# Substitutions in a minibinder against PyrR

The target was the bifunctional protein PyrR from Pseudomonas savastanoi pv. phaseolicola.

Target sequence: MSLPDPAELIRQMATDLNAHLSKRGISDPRFIGIRTGGVWVAQALLKALNNPAPLGTLDVSFYRDDFSQNGLHPQVRPSDLPFEIEGQHLVLIDDVLMSGRTVRAALNELFDYGRPASVTLVCLLDLDAGELPIRPNVVGATLSLAPDERIKLSGPEPLALELQDLSTAL

Starting binder sequence: HPLTFKERVYARSARKYVERAARYLRDLEALLKEGTYTNEDIEYVHIKLTQILETFPDVKDAQDLMAEFKEIIAKYLN

All structures and binding effects described here were computed, not measured.

## R12→H, D41→N and Q51→M

The short version for R12→H, D41→N and Q51→M: binding was predicted to worsen. In the starting binder, R12 formed salt bridges with target E109 and D112, D41 grazed target F67, and Q51 hydrogen-bonded to the backbone of target P74. The mutant could not be placed reliably, so its contacts offered no explanation.

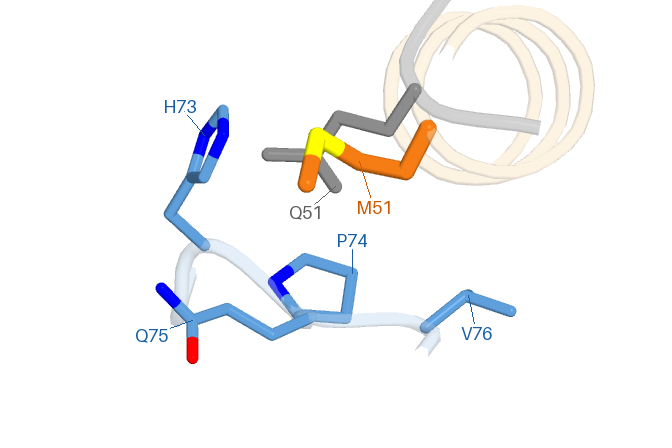
Binder Q51→M, with the old side chain in gray, the new one in orange and target H73, P74, Q75 and V76 in blue. Dashes in these pictures mark polar contacts in a single prediction; a bond that most other predictions lack is treated as absent in the text.

## R12→H

Where R12→H was made alone, predicted affinity was roughly preserved. Histidine is shorter than arginine and mostly uncharged, but the pose was too uncertain to show what replaced the salt bridges. The previous loss probably involved D41→N, Q51→M or the combination.

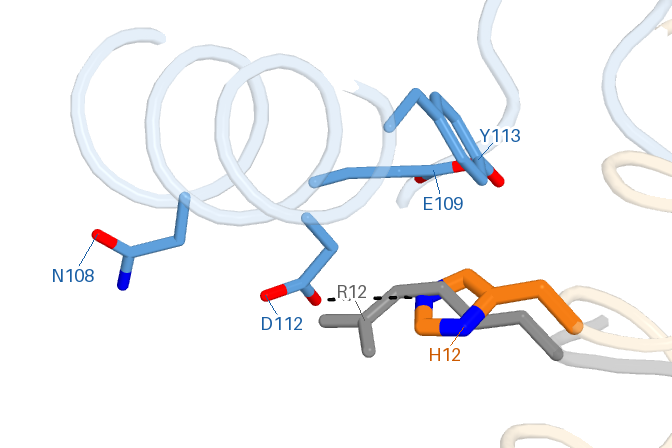
Binder R12→H beside target E109, D112 and Y113.

## R12→H and Y44→F

In the model, R12→H with Y44→F rendered the binder about as sticky as the start, still the best design so far. Binder Y44 had rested against target F67. Phenylalanine keeps the aromatic ring and may have preserved that contact, though no dependable pose confirmed it.

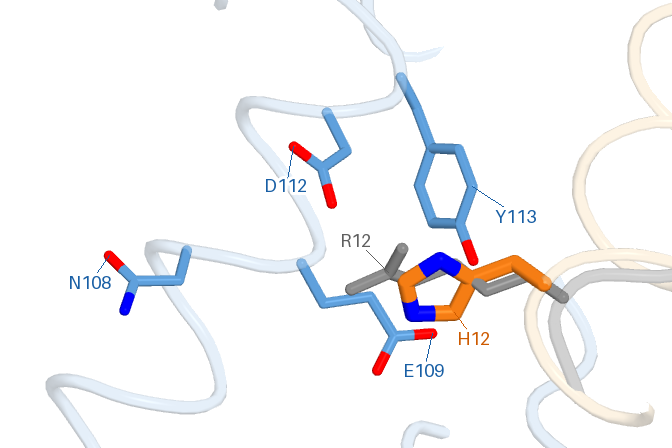
Binder R12→H with target N108, E109, D112 and Y113.

## Q51→N

Mutant Q51→N, assessed against the target, showed a slight gain in predicted affinity and became the best design so far. On the binder's second helix, Q51 had hydrogen-bonded to the backbone of target P74 and touched target V76. Asparagine kept only the hydrogen bond. The shorter, less flexible amide may have been easier to hold in place.

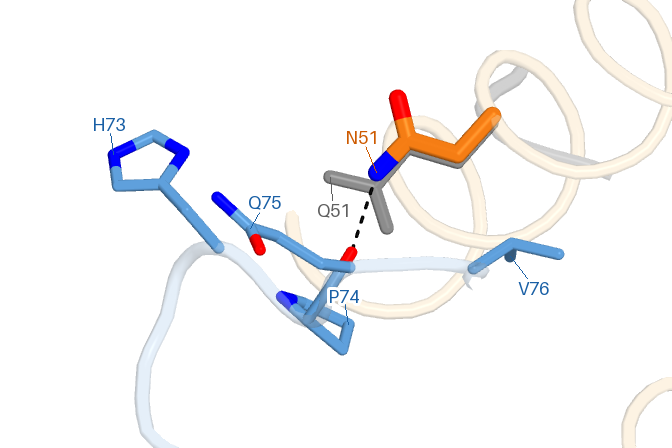
Binder Q51→N near target P74 and V76.

## F5→N and R20→H

The sequence containing F5→N and R20→H was predicted to bind more loosely. On the binder's first helix, F5 had nestled against target L81, F83, E84 and Y113, while R20 touched target D65. No reliable pose emerged. Removing a ring from a largely hydrophobic patch was a plausible cost, but R20→H may also have contributed.

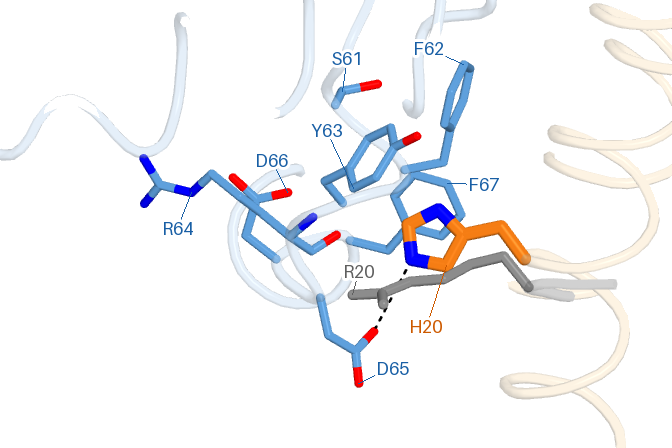
Binder R20→H beside the target stretch from S61 to F67.

## R12→H with N51 in place

The short version for R12→H, now alongside N51: little change in predicted binding. Binder H12 traded arginine's salt bridges for a hydrogen bond to target E109 and still lay against target D112 and Y113. Elsewhere, binder K6 gained a salt bridge to target D80. Gains and losses apparently balanced, and the substitution was not kept.

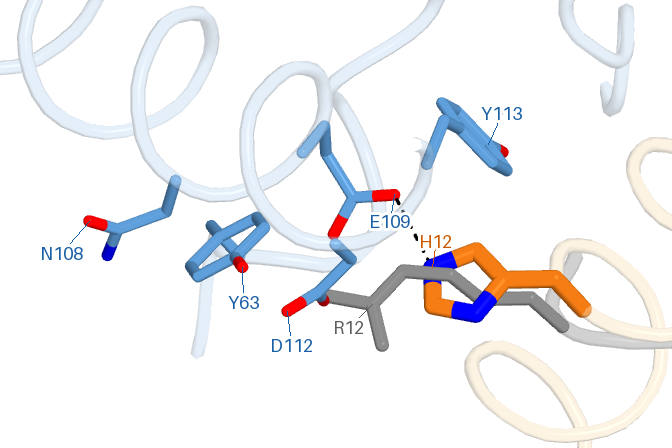
Binder R12→H among target Y63, E109, D112 and Y113.

## Y44→I and I52→F

Where Y44→I and I52→F were made, computed affinity fell. Binder Y44 had leaned on target F67, and binder I52 had only brushed target V76. Losing a ring at 44 or adding bulk at 52 could have hurt, but the mutant's placement was too doubtful to tell.

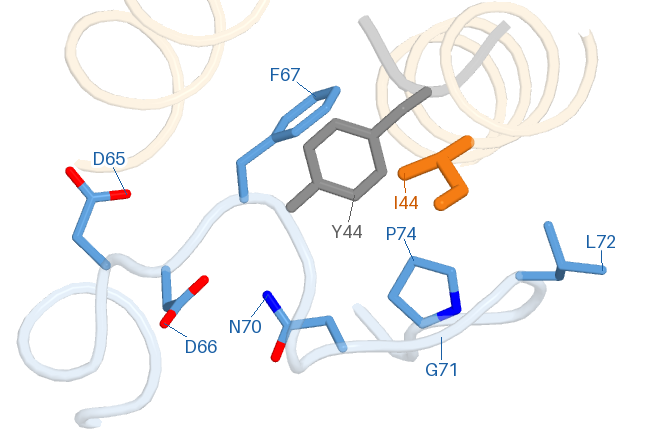
Binder Y44→I near target F67, L72 and P74.

## F5→K, K6→Y and R12→K

Together, F5→K, K6→Y and R12→K rendered the binder far less sticky in the model. Binder K6 had lacked a steady partner, whereas F5 and R12 both met target Y113 and other residues. With no trustworthy pose, one suspect was the charge introduced at position 5, facing the oily target residues L81 and F83.

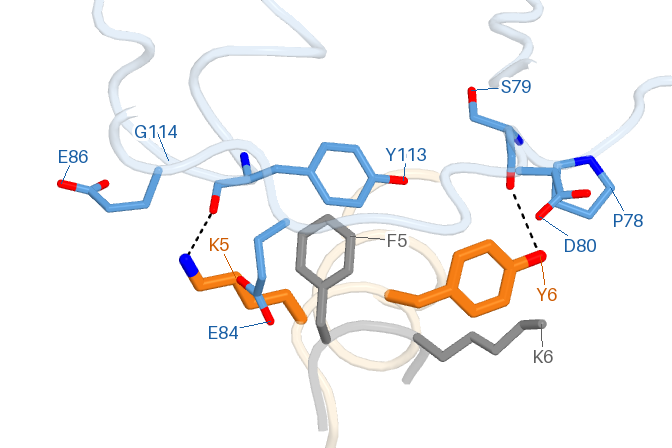
Binder F5→K and K6→Y near target S79, D80, E84 and Y113.

## K16→N

Mutant K16→N showed a loss in predicted affinity. Binder K16, on the first helix, had lain against target F62. The new pose was unresolved, but lysine's long carbon chain can cover an aromatic ring in a way that short, polar asparagine probably could not.

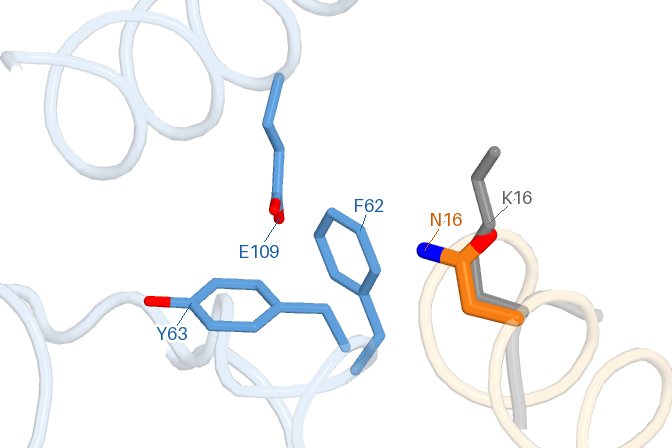
Binder K16→N beside target F62, Y63 and E109.

## R12→H and R20→Q

The sequence containing R12→H and R20→Q was predicted to bind far more tightly, and both joined N51 in the best design so far. Binder H12 replaced the salt bridges to target E109 and D112 with hydrogen bonds. Whereas binder R20 had merely touched target D65, Q20 hydrogen-bonded to the backbone of target S61 and R64 and rested on target F62. Binder Y17 also gained a bond to the backbone of target R77.

Because R12→H alone had been neutral, R20→Q appeared to make the difference, at least alongside H12. An amide both donates and accepts hydrogen bonds, which may have suited this stretch of backbone.

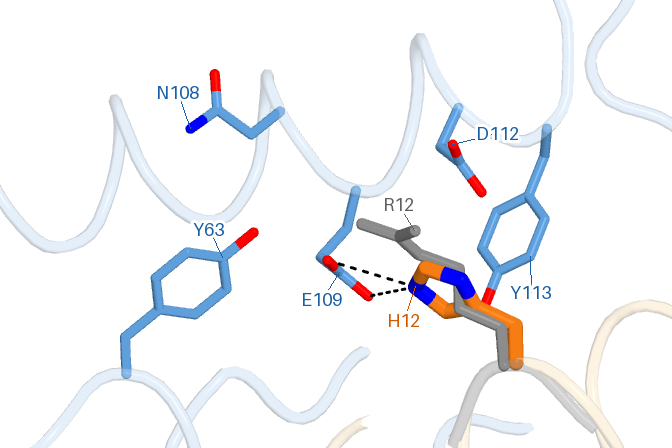
Binder R12→H shown with target Y63, N108, E109, D112 and Y113.

## D41→M

The short version for D41→M: binding was expected to stay about the same, so D41 remained. Both side chains reached target F67 from the second helix. Binder Y24 gained hydrogen bonding to target D66, while binder R23 lost its salt bridge to target D65. A more hydrophobic residue at 41 seemed to offer no net benefit.

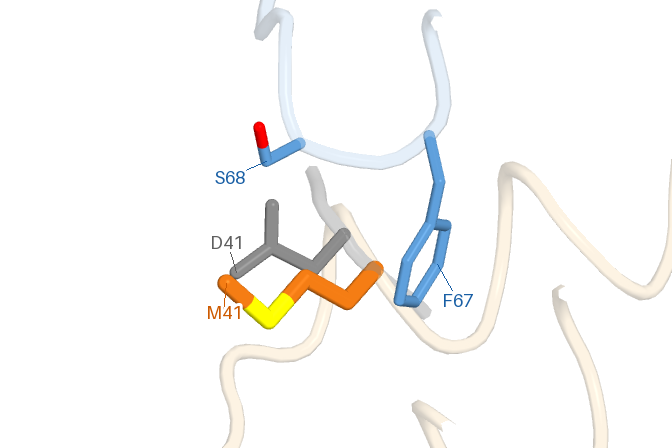
Binder D41→M beside target F67 and S68.

## K6→N, Y24→M and I47→V

Where K6→N, Y24→M and I47→V were made, modelled affinity held about level, and none was carried forward. Binder N6 lost the salt bridge to target D80. Binder M24 gave up a bond to the backbone of target R64 but stayed on target F67, and binder V47 touched target H73 as well as P74. The lost polar contacts were apparently dispensable or compensated.

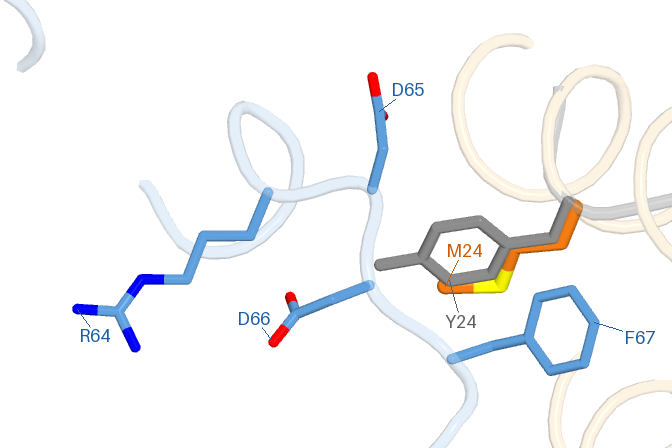
Binder Y24→M near target R64, D65, D66 and F67.

## K6→M, Q20→M and Y44→M

In the prediction, K6→M, Q20→M and Y44→M left the binder much less sticky. Binder M6 lost the salt bridge to target D80, M20 kept contact with target F62 but lost the backbone hydrogen bonds, and M44 let go of target F67 and P74. Since the previous mutant had tolerated losing that salt bridge, positions 20 and 44 were the likelier causes.

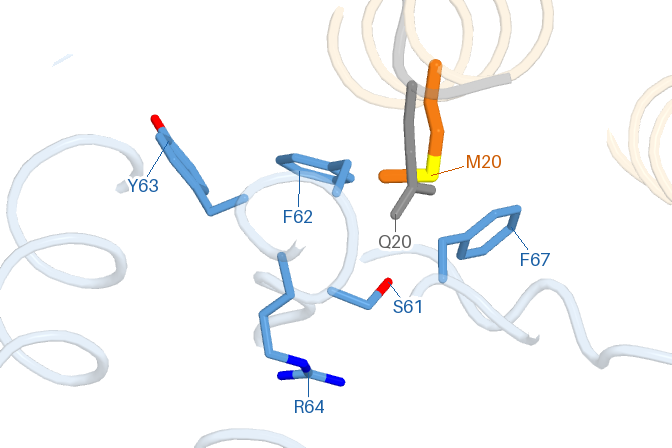
Binder Q20→M among target S61, F62, R64 and F67.

## V9→M, D41→Q and K48→L

The mutant with V9→M, D41→Q and K48→L showed a gain in computed affinity and became the best design so far. On the first helix, binder M9 kept valine's contact with target Y113 and also reached target L81. Binder Q41 stayed on target F67, and binder L48 kept target P74 while losing V76. The gain came although binder Q20 lost its bond to target R64. Fuller hydrophobic packing may explain it, but no substitution was tested alone.

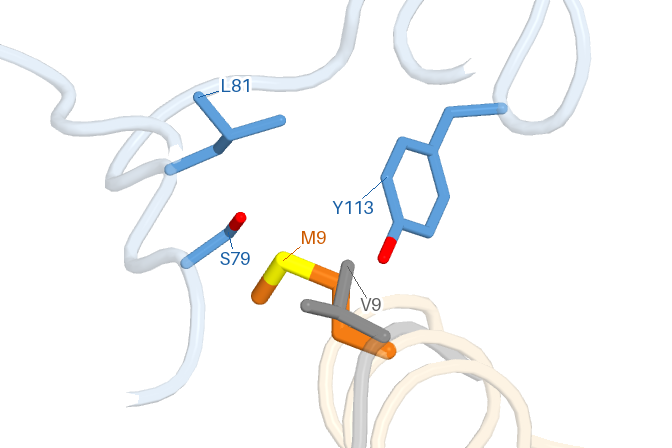
Binder V9→M near target S79, L81 and Y113.

## M9→V and Y44→L

The sequence containing M9→V and Y44→L bound more loosely in the model. Binder V9 touched target S79 in place of L81, and binder L44 touched target S68 in place of L72. Each thus exchanged a hydrophobic partner for a small polar one, and either could have caused the decline.

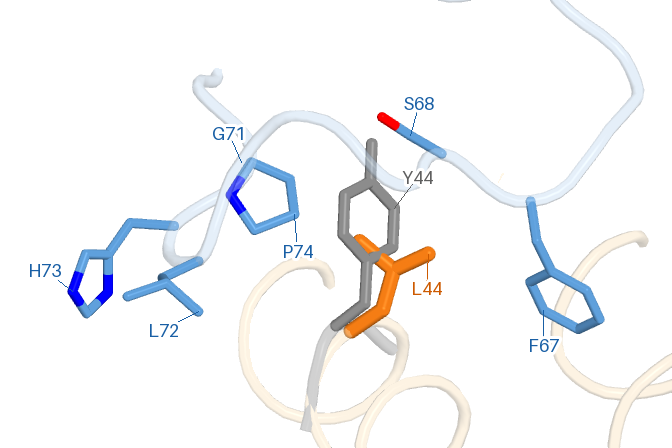
Binder Y44→L beside target F67, S68, L72 and P74.

## M9→I, H12→K and L28→I

The short version for M9→I, H12→K and L28→I: far worse predicted binding. Binder I9 still reached target L81, and binder K12 formed salt bridges with target E109 and D112. However, binder I28 lost leucine's contact with target F67, and binder Y17 and Q20 lost their bonds to the target backbone. Pairing opposite charges was apparently not enough to offset the other changes.

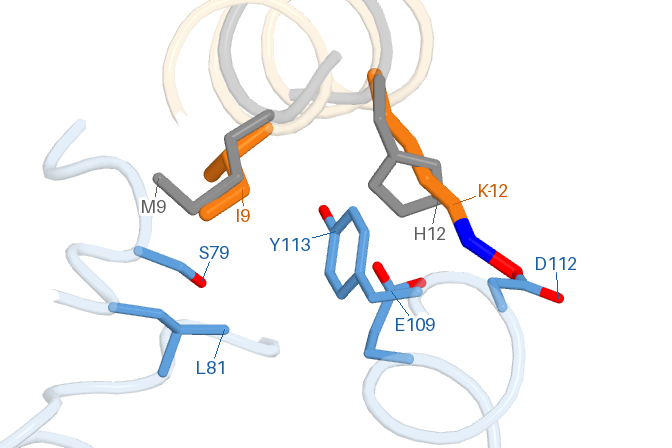
Binder H12→K and M9→I with target L81, E109, D112 and Y113.

## K16→S and R23→H

Where K16→S and R23→H were made, predicted affinity dropped sharply. Binder K16 had covered target F62 and paired with target E109, while binder R23 had bonded to the backbone of target F62 and paired with target D65. Neither replacement held a steady contact, suggesting that reach and positive charge mattered near these acidic residues.

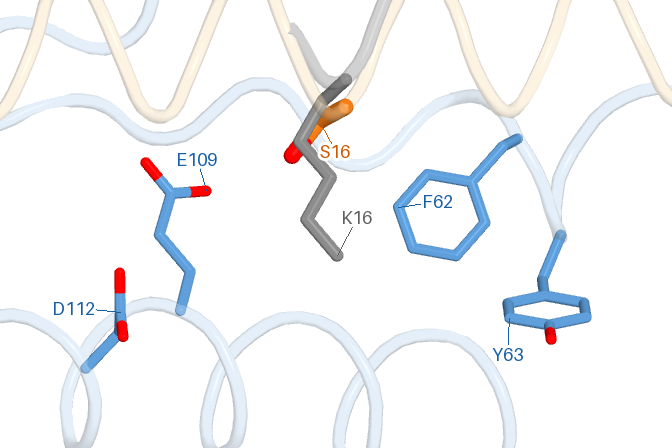
Binder K16→S near target F62, Y63, E109 and D112.

## Y17→F, Q20→K and Y44→F

As modelled, Y17→F, Q20→K and Y44→F rendered the binder far less sticky. Lacking the hydroxyl, binder F17 lost hydrogen bonds to target D59 and the backbone of target R77. Binder K20 left target S61 and F62 for Y63. Binder F44 kept tyrosine's partners and had been tolerated earlier, which pointed toward positions 17 and 20.

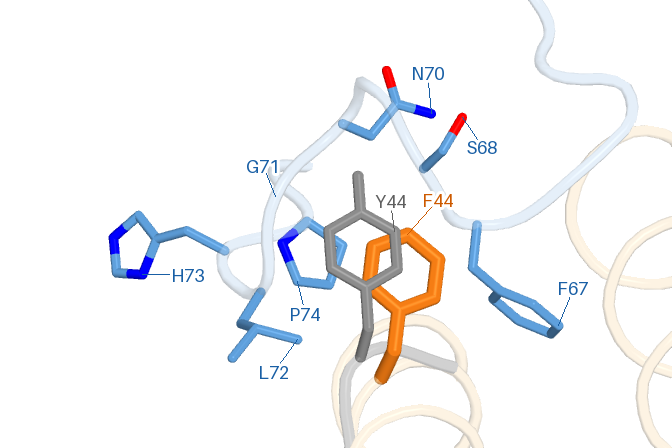
Binder Y44→F among target F67, N70, G71, L72 and P74.

## K16→V and Y17→F

The mutant with K16→V and Y17→F showed a large loss in predicted affinity. Binder V16 still touched target F62, and binder F17 still lay against target F62, V76 and P78. Gone were lysine's salt bridge to target E109 and tyrosine's hydrogen bonds, along with those of binder H12 and Q20 to target E109 and S61. Packing alone seemed insufficient, though the two substitutions' effects could not be separated.

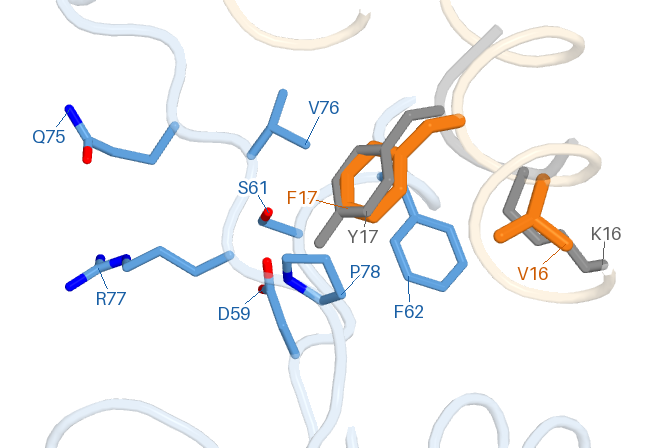
Binder Y17→F and K16→V near target D59, F62, V76, R77 and P78.

## The resulting design

The best design overall carried V9→M, R12→H, R20→Q, D41→Q, K48→L and Q51→N. It was predicted to bind far better than the start, with a confidently modelled interface.

Final binder sequence: HPLTFKERMYAHSARKYVEQAARYLRDLEALLKEGTYTNEQIEYVHILLTNILETFPDVKDAQDLMAEFKEIIAKYLN

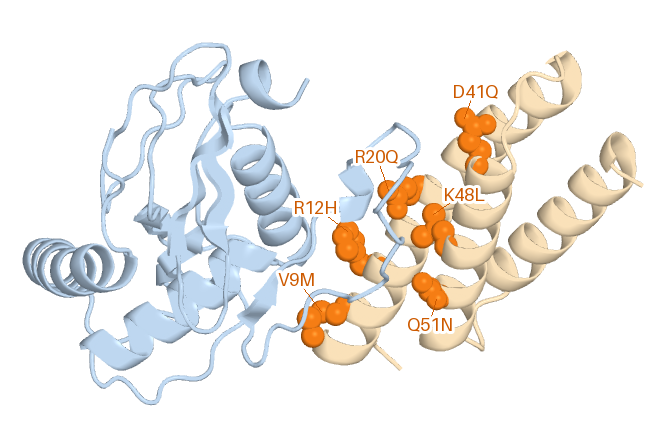
The whole final complex, with the target in pale blue, the binder in pale orange and side chains that differ from the start as orange spheres.

## What the predictions favored

At the target's hydrophobic patch around L81 and Y113, the predictions favored large nonpolar side chains, as in binder F5 and M9. Opposite target E109 and D112, histidine served as well as arginine at binder position 12, whereas lysine appeared only in mutants with far weaker predicted binding.

In the middle of the first helix, they favored side chains that combined packing with polar bonds. The clearest case was binder Q20, whose amide met the target backbone at S61. Around it, binder Y17 offered hydrogen bonds to target D59 and R77, and the long, positive K16 and R23 reached target E109 and D65.

Along the target loop from F67 to P74, they favored an aromatic ring at binder position 44 and, slightly, a short amide at 51. Binder L28 and L48 added nonpolar contacts, while positions 6, 24, 41 and 47 tolerated some change.

Although most of the evidence came from combined substitutions, the predictions argued against polar residues at binder position 5, shorter side chains at 16 or 23, removal of the hydroxyl at 17, replacement of the amide at 20, and loss of the ring at 44.